# A nanobody against a bacterial isochorismatase-like protein

The target was an isochorismatase-like domain-containing protein from bacteria.

Target sequence: MARRSLLLLIDFQARLMPVLSGGTEAINSAIWLGGIAQALEIPVWLTEHCPDKLGASAPMTHLLSERTRCFTKRSFSALDAQDFRKALEQSGCDQLVVCGAEAHVCVMQTVLSLCGAGYRVALVADGVASRRPREAALGVARCEAAGASIVSAEMVAYEWLGCADHVLFGDIHRRYLKPRAAEHLTFPGLGG

Starting nanobody, numbered sequentially like the target: QVQLVESGGGLVQPGGSLRLSCAASGSISSNDLMGWYRQAPGEQRESVASMIDEDIIYYADSVKGRFTISRDNAKNTVALQMNSLKPEDTAVYYCHAFVSGRSESLIYWGQGTQVTVSS

The predicted pose of the binder on its target:
């Protein structure tokens, strides 16, 4: 599933994060998965909603590189931003793995638009959050009903690797998979 | 277009202090992120400290309490005061800006300044 995959991190903006239930956990899962994506040379793109009001994606500083792209928008669906839509069409990617906030607003509307446009969408339940846990759960359920796969960040990491003989498996296991295996994780996109 | 120029690196003994400064040319607003990354030989580049406006500040755990980031929006500068320096702080330090555009935000890096902490 790594072939033609893209990790999309929606609106992890500094002035939004303090009001989210489970926001820190969602950020940590997104950063963890983003590090793996970068190691596997899978594109990592960001969106920012009205950055003049919500600020830059400061929580994502760990993932910023010369290859990182970040699209600004004022629409709730990122696909309604013309430059994002065109870049995505030109990317050749047909699967999007989605983290972000809020799960029931920009994330949901983006996922619905992506599914309607024929993209395969995997929505990362431990990588999304909303102000209220029940809003996140409703947003995720709405995305699933629209055809998105609801996954964990760990599911995505293993699907991208595909097998233990992957040339980067040993390095990714040591740096990412093993340390996280002992952590107590929550899934803000599932209500807690 | 934004250009970032770092200064203030150098050689210092353990326990000493250095102040890094970064001057930005071009359009940067108070809501844009400015900060510092570092890269030690053989290591991946890591975030050290970053700042939006004067009120949103992030530090790496390894530098909390020892390093202080500050920003002068009128002069378009960001500074990193590094106290109680340790040999493991030895790295090339890069100024960084994440600048919002109309349709895409852009990531800018300086050329880096060497900081060496050794006896």
């Amino acid at each position: 599933m790594a072939r033609r995959s893209l990790l999309l991190l929606i609106d992890f903006q500094a002035r939004l994060m303090p009001v989210l239930s489970g926001g820190t956990e969602a950020i940590n899962s997104a950063i963890w998965l983003g590090g793996i994506a970068q190691a596997l040379e899978i594109p990592v793109w960001l969106t920012e909603h009205c950055p003049d009001k919500l600020g830059a994606s400061a929580p994502m500083t760990h993932l910023l590189s010369e290859r990182t792209r970040c699209f600004t928008k004022r629409s709730f669906s990122a696909l309604d931003a013309q430059d994002f839509r065109k870049a995505l069409e030109q990317s050749g990617c047909d699967q999007l793995v989605v983290c972000g906030a809020e799960a029931h607003v920009c994330v949901m509307q983006t996922v619905l638009s992506l599914c309607g446009a024929g993209y395969r969408v995997a929505l990362v339940a431990d990588g999304v959050a909303s102000r209220r846990p029940r809003e996140a759960a409703l947003g995720v359920a709405r995305c699933e009903a629209a055809g998105a796969s609801i996954v964990s960040a760990e599911m995505v990491a293993y699907e991208w690797l595909g097998c233990a003989d992957h040339v980067l498996f040993g390095d990714i296991h040591r740096r990412y998979l093993k340390p996280r295996a002992a952590e107590h994780l929550t899934f803000p996109g599932l209500g807690g | 277009q934004v250009q970032l120029v770092e200064s203030g690196g150098g050689l210092v003994q353990p326990g000493g202090s250095l102040r890094l400064s970064c001057a930005a040319s071009g359009s940067i607003s108070s809501n844009d992120l400015m900060g510092w990354y570092r890269q030690a030989p053989g290591e991946q580049r890591e975030s050290v400290a970053s700042m939006i406006d004067e009120d949103i500040i992030y530090y790496a755990d390894s530098v909390k309490g020892r390093f202080t980031i500050s920003r002068d929006n009128a002069k378009n500068t960001v500074a990193l005061q590094m106290n109680s320096l340790k040999p493991e702080d030895t790295a090339v330090y890069y100024c960084h800006a994440f600048v919002s555009g109309r349709s895409e935000s852009l990531i800018y890096w300086g050329q880096g300044t060497q900081v060496t902490v050794s006896s």

All structures and binding effects described here were computed, and however reasonable they look, none was measured.

## CDR3 and the loop around target Leu64

The first variant changed Ile107 to Leu in the binder's CDR3 and was predicted to bind more tightly than the starting design. The isoleucine had rested against target Leu64 and Thr68, whereas the leucine lay against Ser65. Elsewhere, binder Ser100 gained a hydrogen bond to target Glu48, while binder Gln44 lost one to Arg175 and binder Phe98 drew away from Glu48 and Ser57. Leucine branches farther from the backbone than isoleucine and may have fitted this loop better, although such a mixed exchange of contacts gave no clear explanation. The variant became the working design.

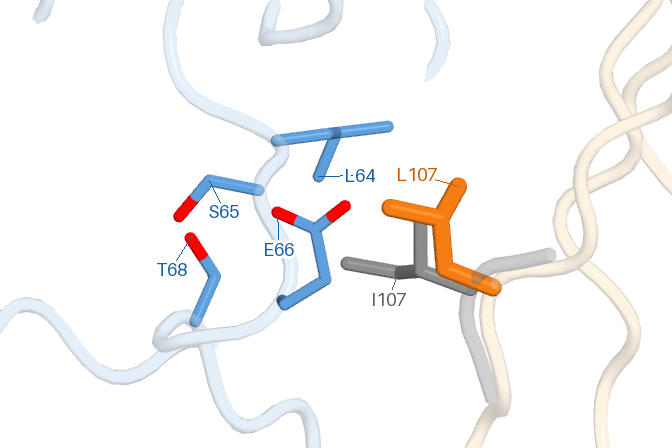
Ile107 to Leu near target Leu64, Ser65, Glu66 and Thr68, with the old side chain in gray, the new one in orange and the target's residues in blue. Only one of the repeated predictions is pictured each time, with dashes for its possible hydrogen bonds; only those that persist from model to model count as bonds in the text.

Tighter binding was also predicted for Phe98 to Leu, in the same CDR. The aromatic ring had touched target Leu64 and Cys70, and the leucine kept only Leu64. Framework Ser47 of the binder came against target His62, while binder Ser100 lost its hydrogen bond to Glu48 and Ser103 lost one to Thr72. Contacts alone did not account for the gain, but a smaller, more flexible hydrophobic group may have let the surfaces settle together more easily. Leu98 was carried forward.

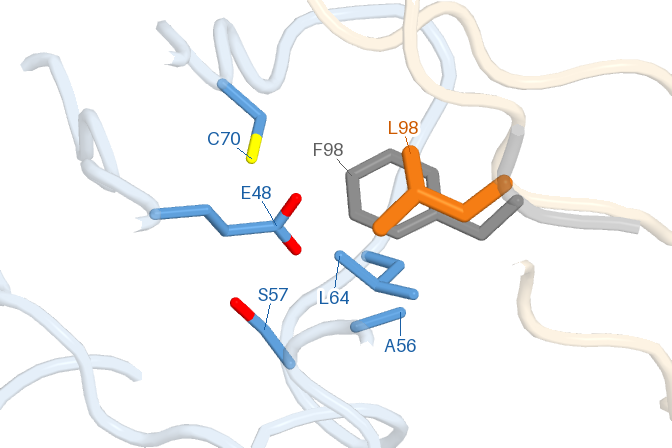
Phe98 to Leu, with target Glu48, Ala56, Ser57, Leu64 and Cys70.

## CDR2 and the target's alanine patch

With Ile52 to Asn in CDR2, the nanobody was predicted to bind far more weakly. The isoleucine had covered a nonpolar patch formed by target Ala14, Ala56 and Ala58, and the asparagine found no lasting contact. Binder Asn31 also lost its hold on target Arg15, Asp52 and Gly55, and new hydrogen bonds from binder Tyr58 and Ser103 did not make up the difference. Alanine methyl groups offer an amide no hydrogen-bonding partner, so the swap probably sacrificed hydrophobic packing for little in return. Ile52 stayed.

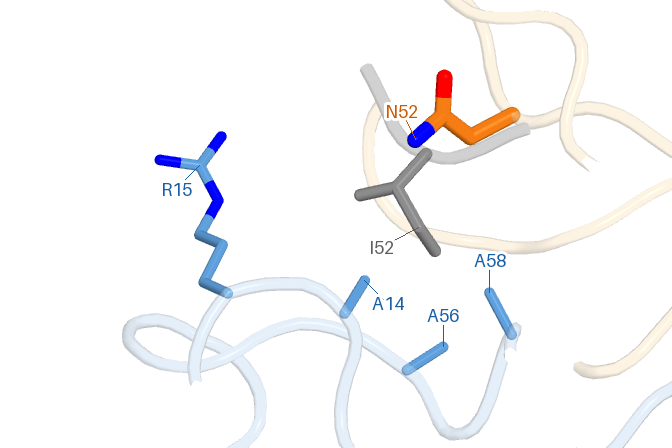
Ile52 to Asn, with target Ala14, Arg15, Ala56 and Ala58.

The next variant combined Ile52 to Arg with Tyr58 to Phe, both in CDR2, and it too was predicted to bind much more weakly than the working design. Before the swaps, Ile52 had lain on the alanine patch and the tyrosine against target Ala58 and Pro59. Afterwards the binder could not be placed reliably, so the new contacts were unknown. A long, charged arginine seemed ill suited to a small nonpolar site, but its effect could not be separated from the loss of the tyrosine hydroxyl. Neither swap was kept.

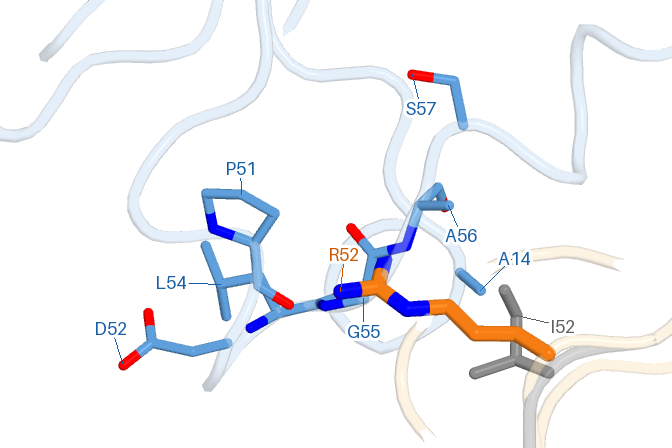
Ile52 to Arg, with the variant laid onto the earlier design's pose, near target Ala14, Pro51, Asp52 and Leu54 through Ser57.

## The flanking contacts of CDR3 and CDR1

Changing Leu107 to Glu gave a variant predicted to bind more weakly. Where the leucine had packed against target Leu64 and Ser65, the glutamate only grazed those residues and Glu66. Binder Leu98 lost its contact with Leu64 too, although binder Ile52 and Ser103 gained contacts elsewhere. A carboxylate is costly to remove from water, and here it also approached an acidic neighbour, which may explain why it served less well than leucine. The working design retained Leu107.

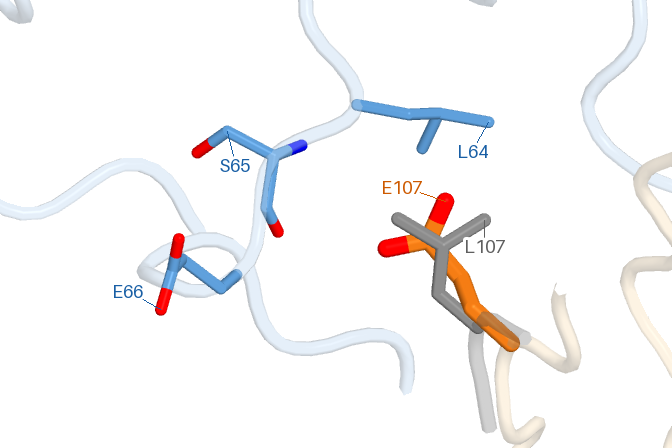
Leu107 to Glu, with target Leu64, Ser65 and Glu66.

In CDR1, Asn31 to Lys was predicted to weaken binding severely. The asparagine had hydrogen-bonded to target Arg15 and the backbone of Asp52, packed against Gly55, and paired its own backbone with that of Ala56. The lysine merely brushed Asp52. The disruption spread to the binder's CDR2, where Asp53 lost its salt bridge to target Arg15, and Ile56 and Tyr58 lost packing contacts. A short amide can both donate and accept hydrogen bonds, whereas lysine's side chain only donates and would have brought a positive charge near Arg15. Those differences probably undid the network, and the swap was dropped.

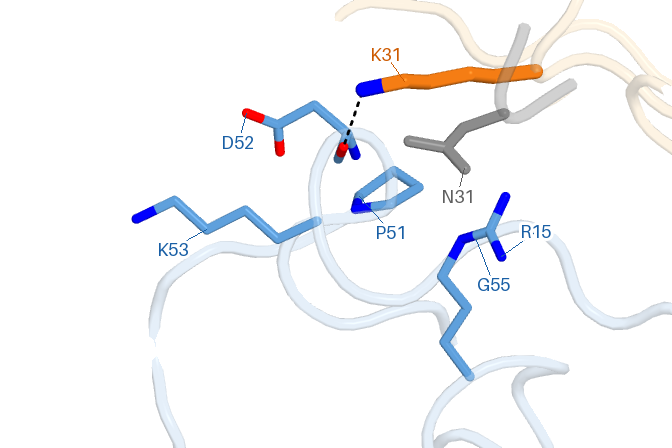
Asn31 to Lys, with target Arg15, Pro51, Asp52, Lys53 and Gly55.

## The alanine patch and the target's strands

A variant carrying Ile52 to Val in CDR2 and Ser105 to Arg in CDR3 was predicted to bind more weakly. The valine still touched target Ala14 and Ala56 but no longer reached Ala58. The arginine replaced the serine's hydrogen bond to target Glu48 with a salt bridge, preserved the backbone pairing with Cys70 and extended to Ala56. Nearby, binder Ser100 left target Pro51, and a hydrogen bond to Thr72 was lost at binder Arg102 while one was gained at Ser103. The arginine's bulk may have displaced the loop, but this variant alone could not assign blame. Both swaps were set aside.

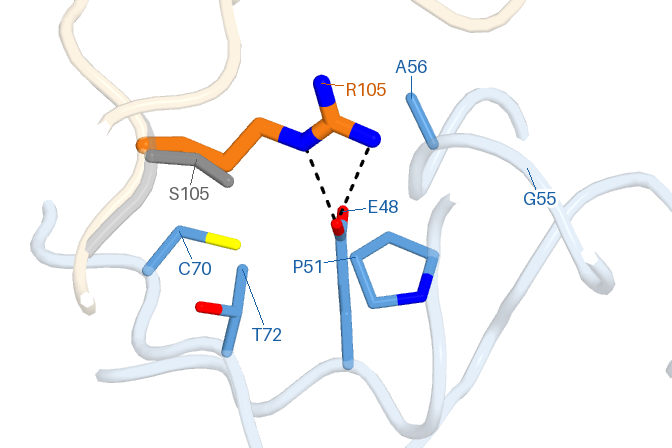
Ser105 to Arg, with target Glu48, Pro51, Gly55, Ala56, Cys70 and Thr72.

When Ile52 to Val was instead paired with Ser100 to Ala in CDR3, the prediction was for tighter binding. The valine again covered target Ala14 and Ala56 without Ala58, and the alanine rested on target Pro51 as the serine had. Valine preserved the branched, nonpolar character of position 52, while alanine removed a hydroxyl from beside a proline ring. Either could have helped, and neither was tried alone. The result did suggest that arginine had been the liability in the previous pair. Val52 and Ala100 both entered the working design.

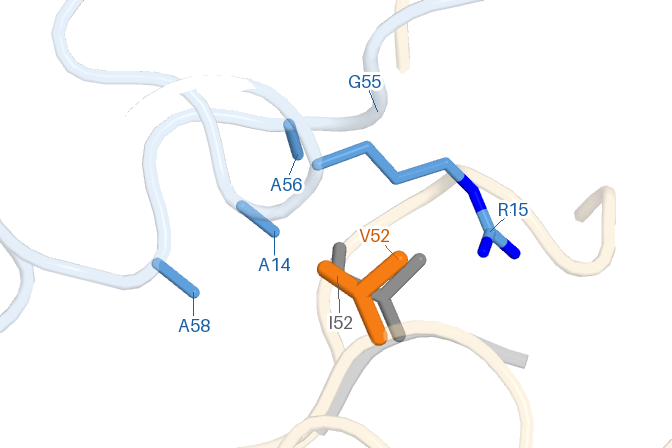
Ile52 to Val, with target Ala14, Arg15, Gly55, Ala56 and Ala58.

Shortening Glu104 to Asp in CDR3 produced a variant predicted to bind far more weakly. The glutamate had formed a salt bridge with target Arg69 and lain against Phe71, both in a strand, but the aspartate held no consistent contact. The whole binder shifted. Its Ser47 left target Thr61 and His62, and its Ala100 moved from Pro51 to Gly55. Since the charge was unchanged, the missing methylene was the likely cause, leaving the side chain too short to reach its partners. Glu104 remained.

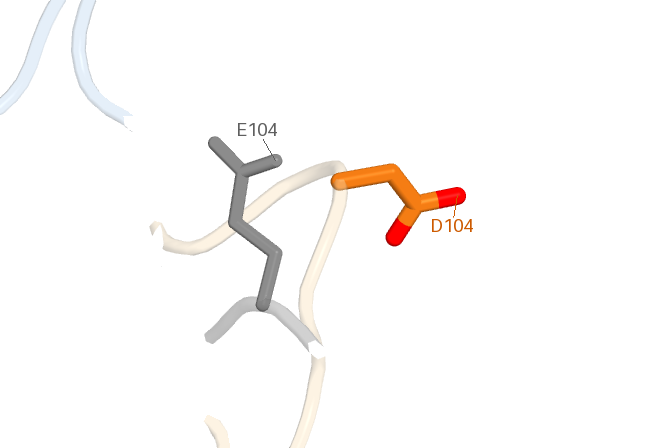
Glu104 to Asp, with the old binder laid onto the new pose and no target residue near enough to be drawn.

Reversing the charge with Glu104 to Arg left predicted binding about the same. The arginine sat close to the like charge of target Arg69, but it kept the packing against Phe71 and formed a salt bridge with Asp83, which lost its hydrogen bond to binder Ser103. With a basic and an acidic partner both in range, this position apparently depended more on length than on the sign of the charge. The working design was unchanged.

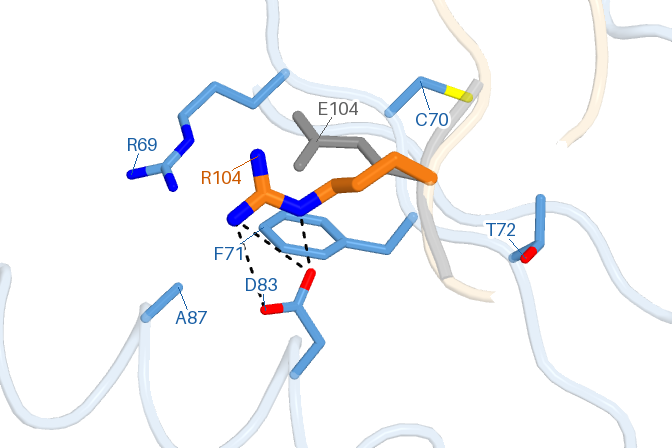
Glu104 to Arg, with target Arg69, Cys70, Phe71, Thr72, Asp83 and Ala87.

One residue along, Ser105 to Glu was predicted to make binding much weaker. The backbone pairing with target Cys70 survived, but the serine's hydrogen bond to Glu48 gave way to two carboxylates in close proximity. Binder Ala100 lost target Pro51, binder Gly101 lost its hydrogen bond to Thr72, and binder Asn31 lost its bond to Arg15. Repulsion and added bulk probably both contributed, and the serine was retained.

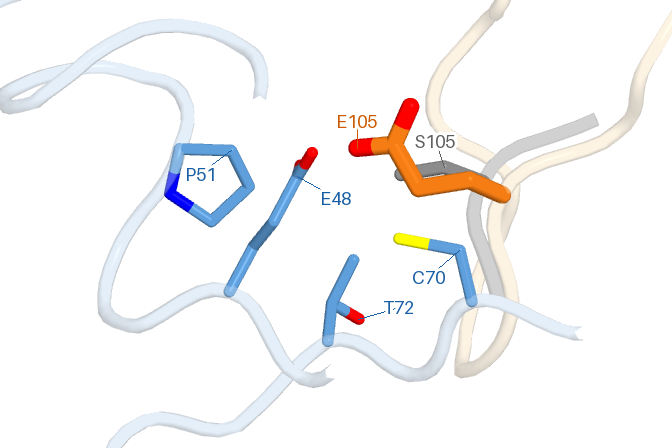
Ser105 to Glu, with target Glu48, Pro51, Cys70 and Thr72.

## Around target Thr61, Thr72 and Arg15

Trimming Leu33 to Ala in CDR1 yielded a nanobody predicted to bind more tightly. Both side chains touched target Ala58, so the main changes lay in the binder's framework. There, Tyr37 packed against target Thr61, Gln44 regained its hydrogen bond to Arg175, and Arg45 bonded to the backbone of Leu64. Binder Gly101 gave up a hydrogen bond to Thr72. The leucine may have acted as a spacer whose removal let the framework move closer. Ala33 joined the working design.

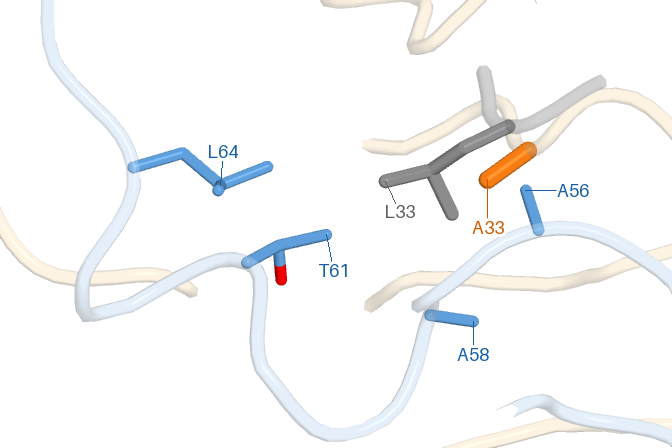
Leu33 to Ala, with target Ala56, Ala58, Thr61 and Leu64.

Made on its own, Ser105 to Arg was predicted to bind far more weakly than this working design. The arginine again made a salt bridge with target Glu48 and kept the Cys70 pairing, and it reached Ala56 and Met60. However, the binder changed position, and although it gained contacts around target Leu64, its Asn31 was pulled away from Asp52, Gly55 and Ala56. Large residues of either charge had now fared badly at position 105, suggesting that space was the main constraint. Ser105 stayed.

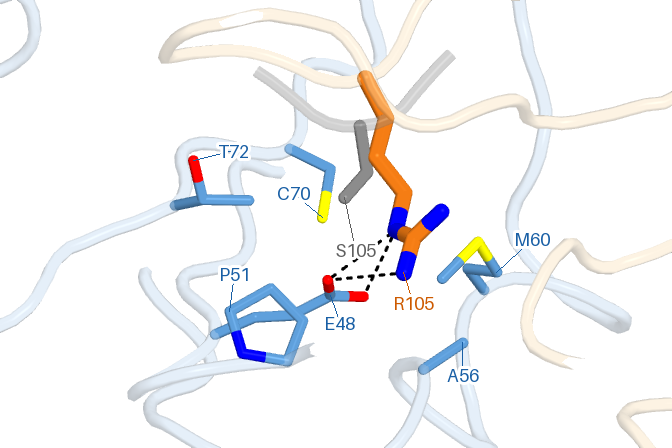
Ser105 to Arg, with target Glu48, Pro51, Ala56, Met60, Cys70 and Thr72.

Weaker binding was predicted for Gly101 to Pro together with Ser103 to Arg, both in CDR3. Like the glycine, the proline hardly met target Thr72. The arginine maintained the backbone hydrogen bonds to Thr72 but lost the serine's hydrogen bond and packing with Asp83, and it formed no salt bridge in their place. Binder Arg45, Ser47 and Glu104 also lost contacts. Either the missing hydroxyl or a loop stiffened by proline could have been responsible, and neither swap was adopted.

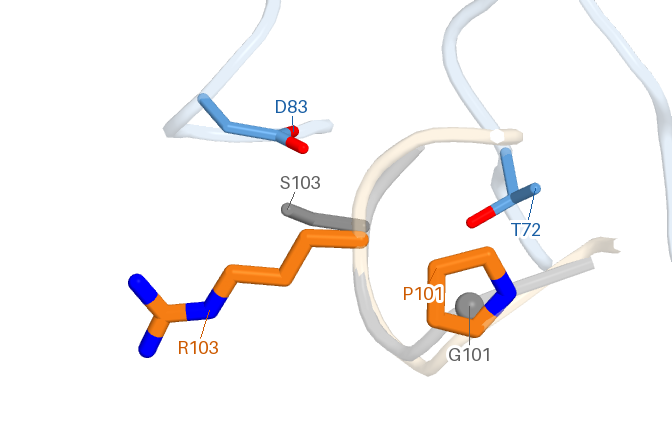
Gly101 to Pro and Ser103 to Arg, with target Thr72 and Asp83.

Lengthening Asp53 to Glu in CDR2 made no appreciable difference to predicted binding. Both acids formed a salt bridge with target Arg15, and the glutamate added some packing against it. The flexible arginine could presumably accommodate either length. Asp53 was left in place.

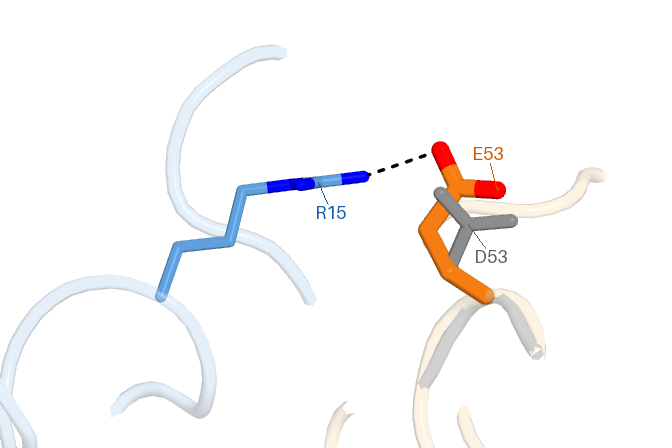
Asp53 to Glu, with target Arg15.

## What the target wanted from a binder

The best design overall carried Leu33 to Ala, Ile52 to Val, Phe98 to Leu, Ser100 to Ala and Ile107 to Leu. It was predicted to bind far more tightly than the starting nanobody, and its interface was modelled with confidence.

Final sequence: QVQLVESGGGLVQPGGSLRLSCAASGSISSNDAMGWYRQAPGEQRESVASMVDEDIIYYADSVKGRFTISRDNAKNTVALQMNSLKPEDTAVYYCHALVAGRSESLLYWGQGTQVTVSS

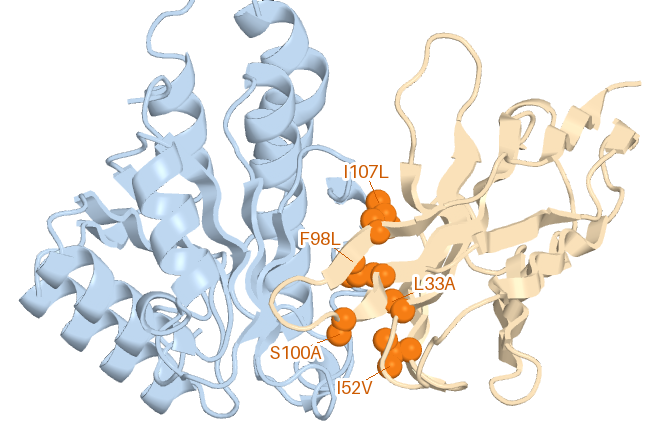
The whole final complex, with the target in pale blue, the binder in pale orange and the side chains that differ from the start as orange spheres.

The predictions favored modest nonpolar side chains on the binder: valine or isoleucine at 52 over the target's alanine patch, leucine at 98 and 107 around target Leu64, and alanine at 33 against target Ala58. Alanine at 100 suited target Pro51, although it was only tried alongside Val52.

Among polar contacts, they favored binder Asn31 for the network around target Arg15 and Asp52, and either acid at 53 facing Arg15. CDR3 paired its backbone with target Cys70 and Thr72, with serines at 103 and 105 bonding to target Asp83 and Glu48, and a long charged residue at 104 lying against Phe71. The binder's framework completed the interface around target Thr61, His62, Leu64 and Arg175.

The predictions disfavored a polar residue at binder position 52, lysine at 31, aspartate at 104, glutamate at 107 and bulky charged residues at 105, even one that made a salt bridge. Throughout, a good fit that preserved neighbouring contacts appeared to count for more than a new charge pair.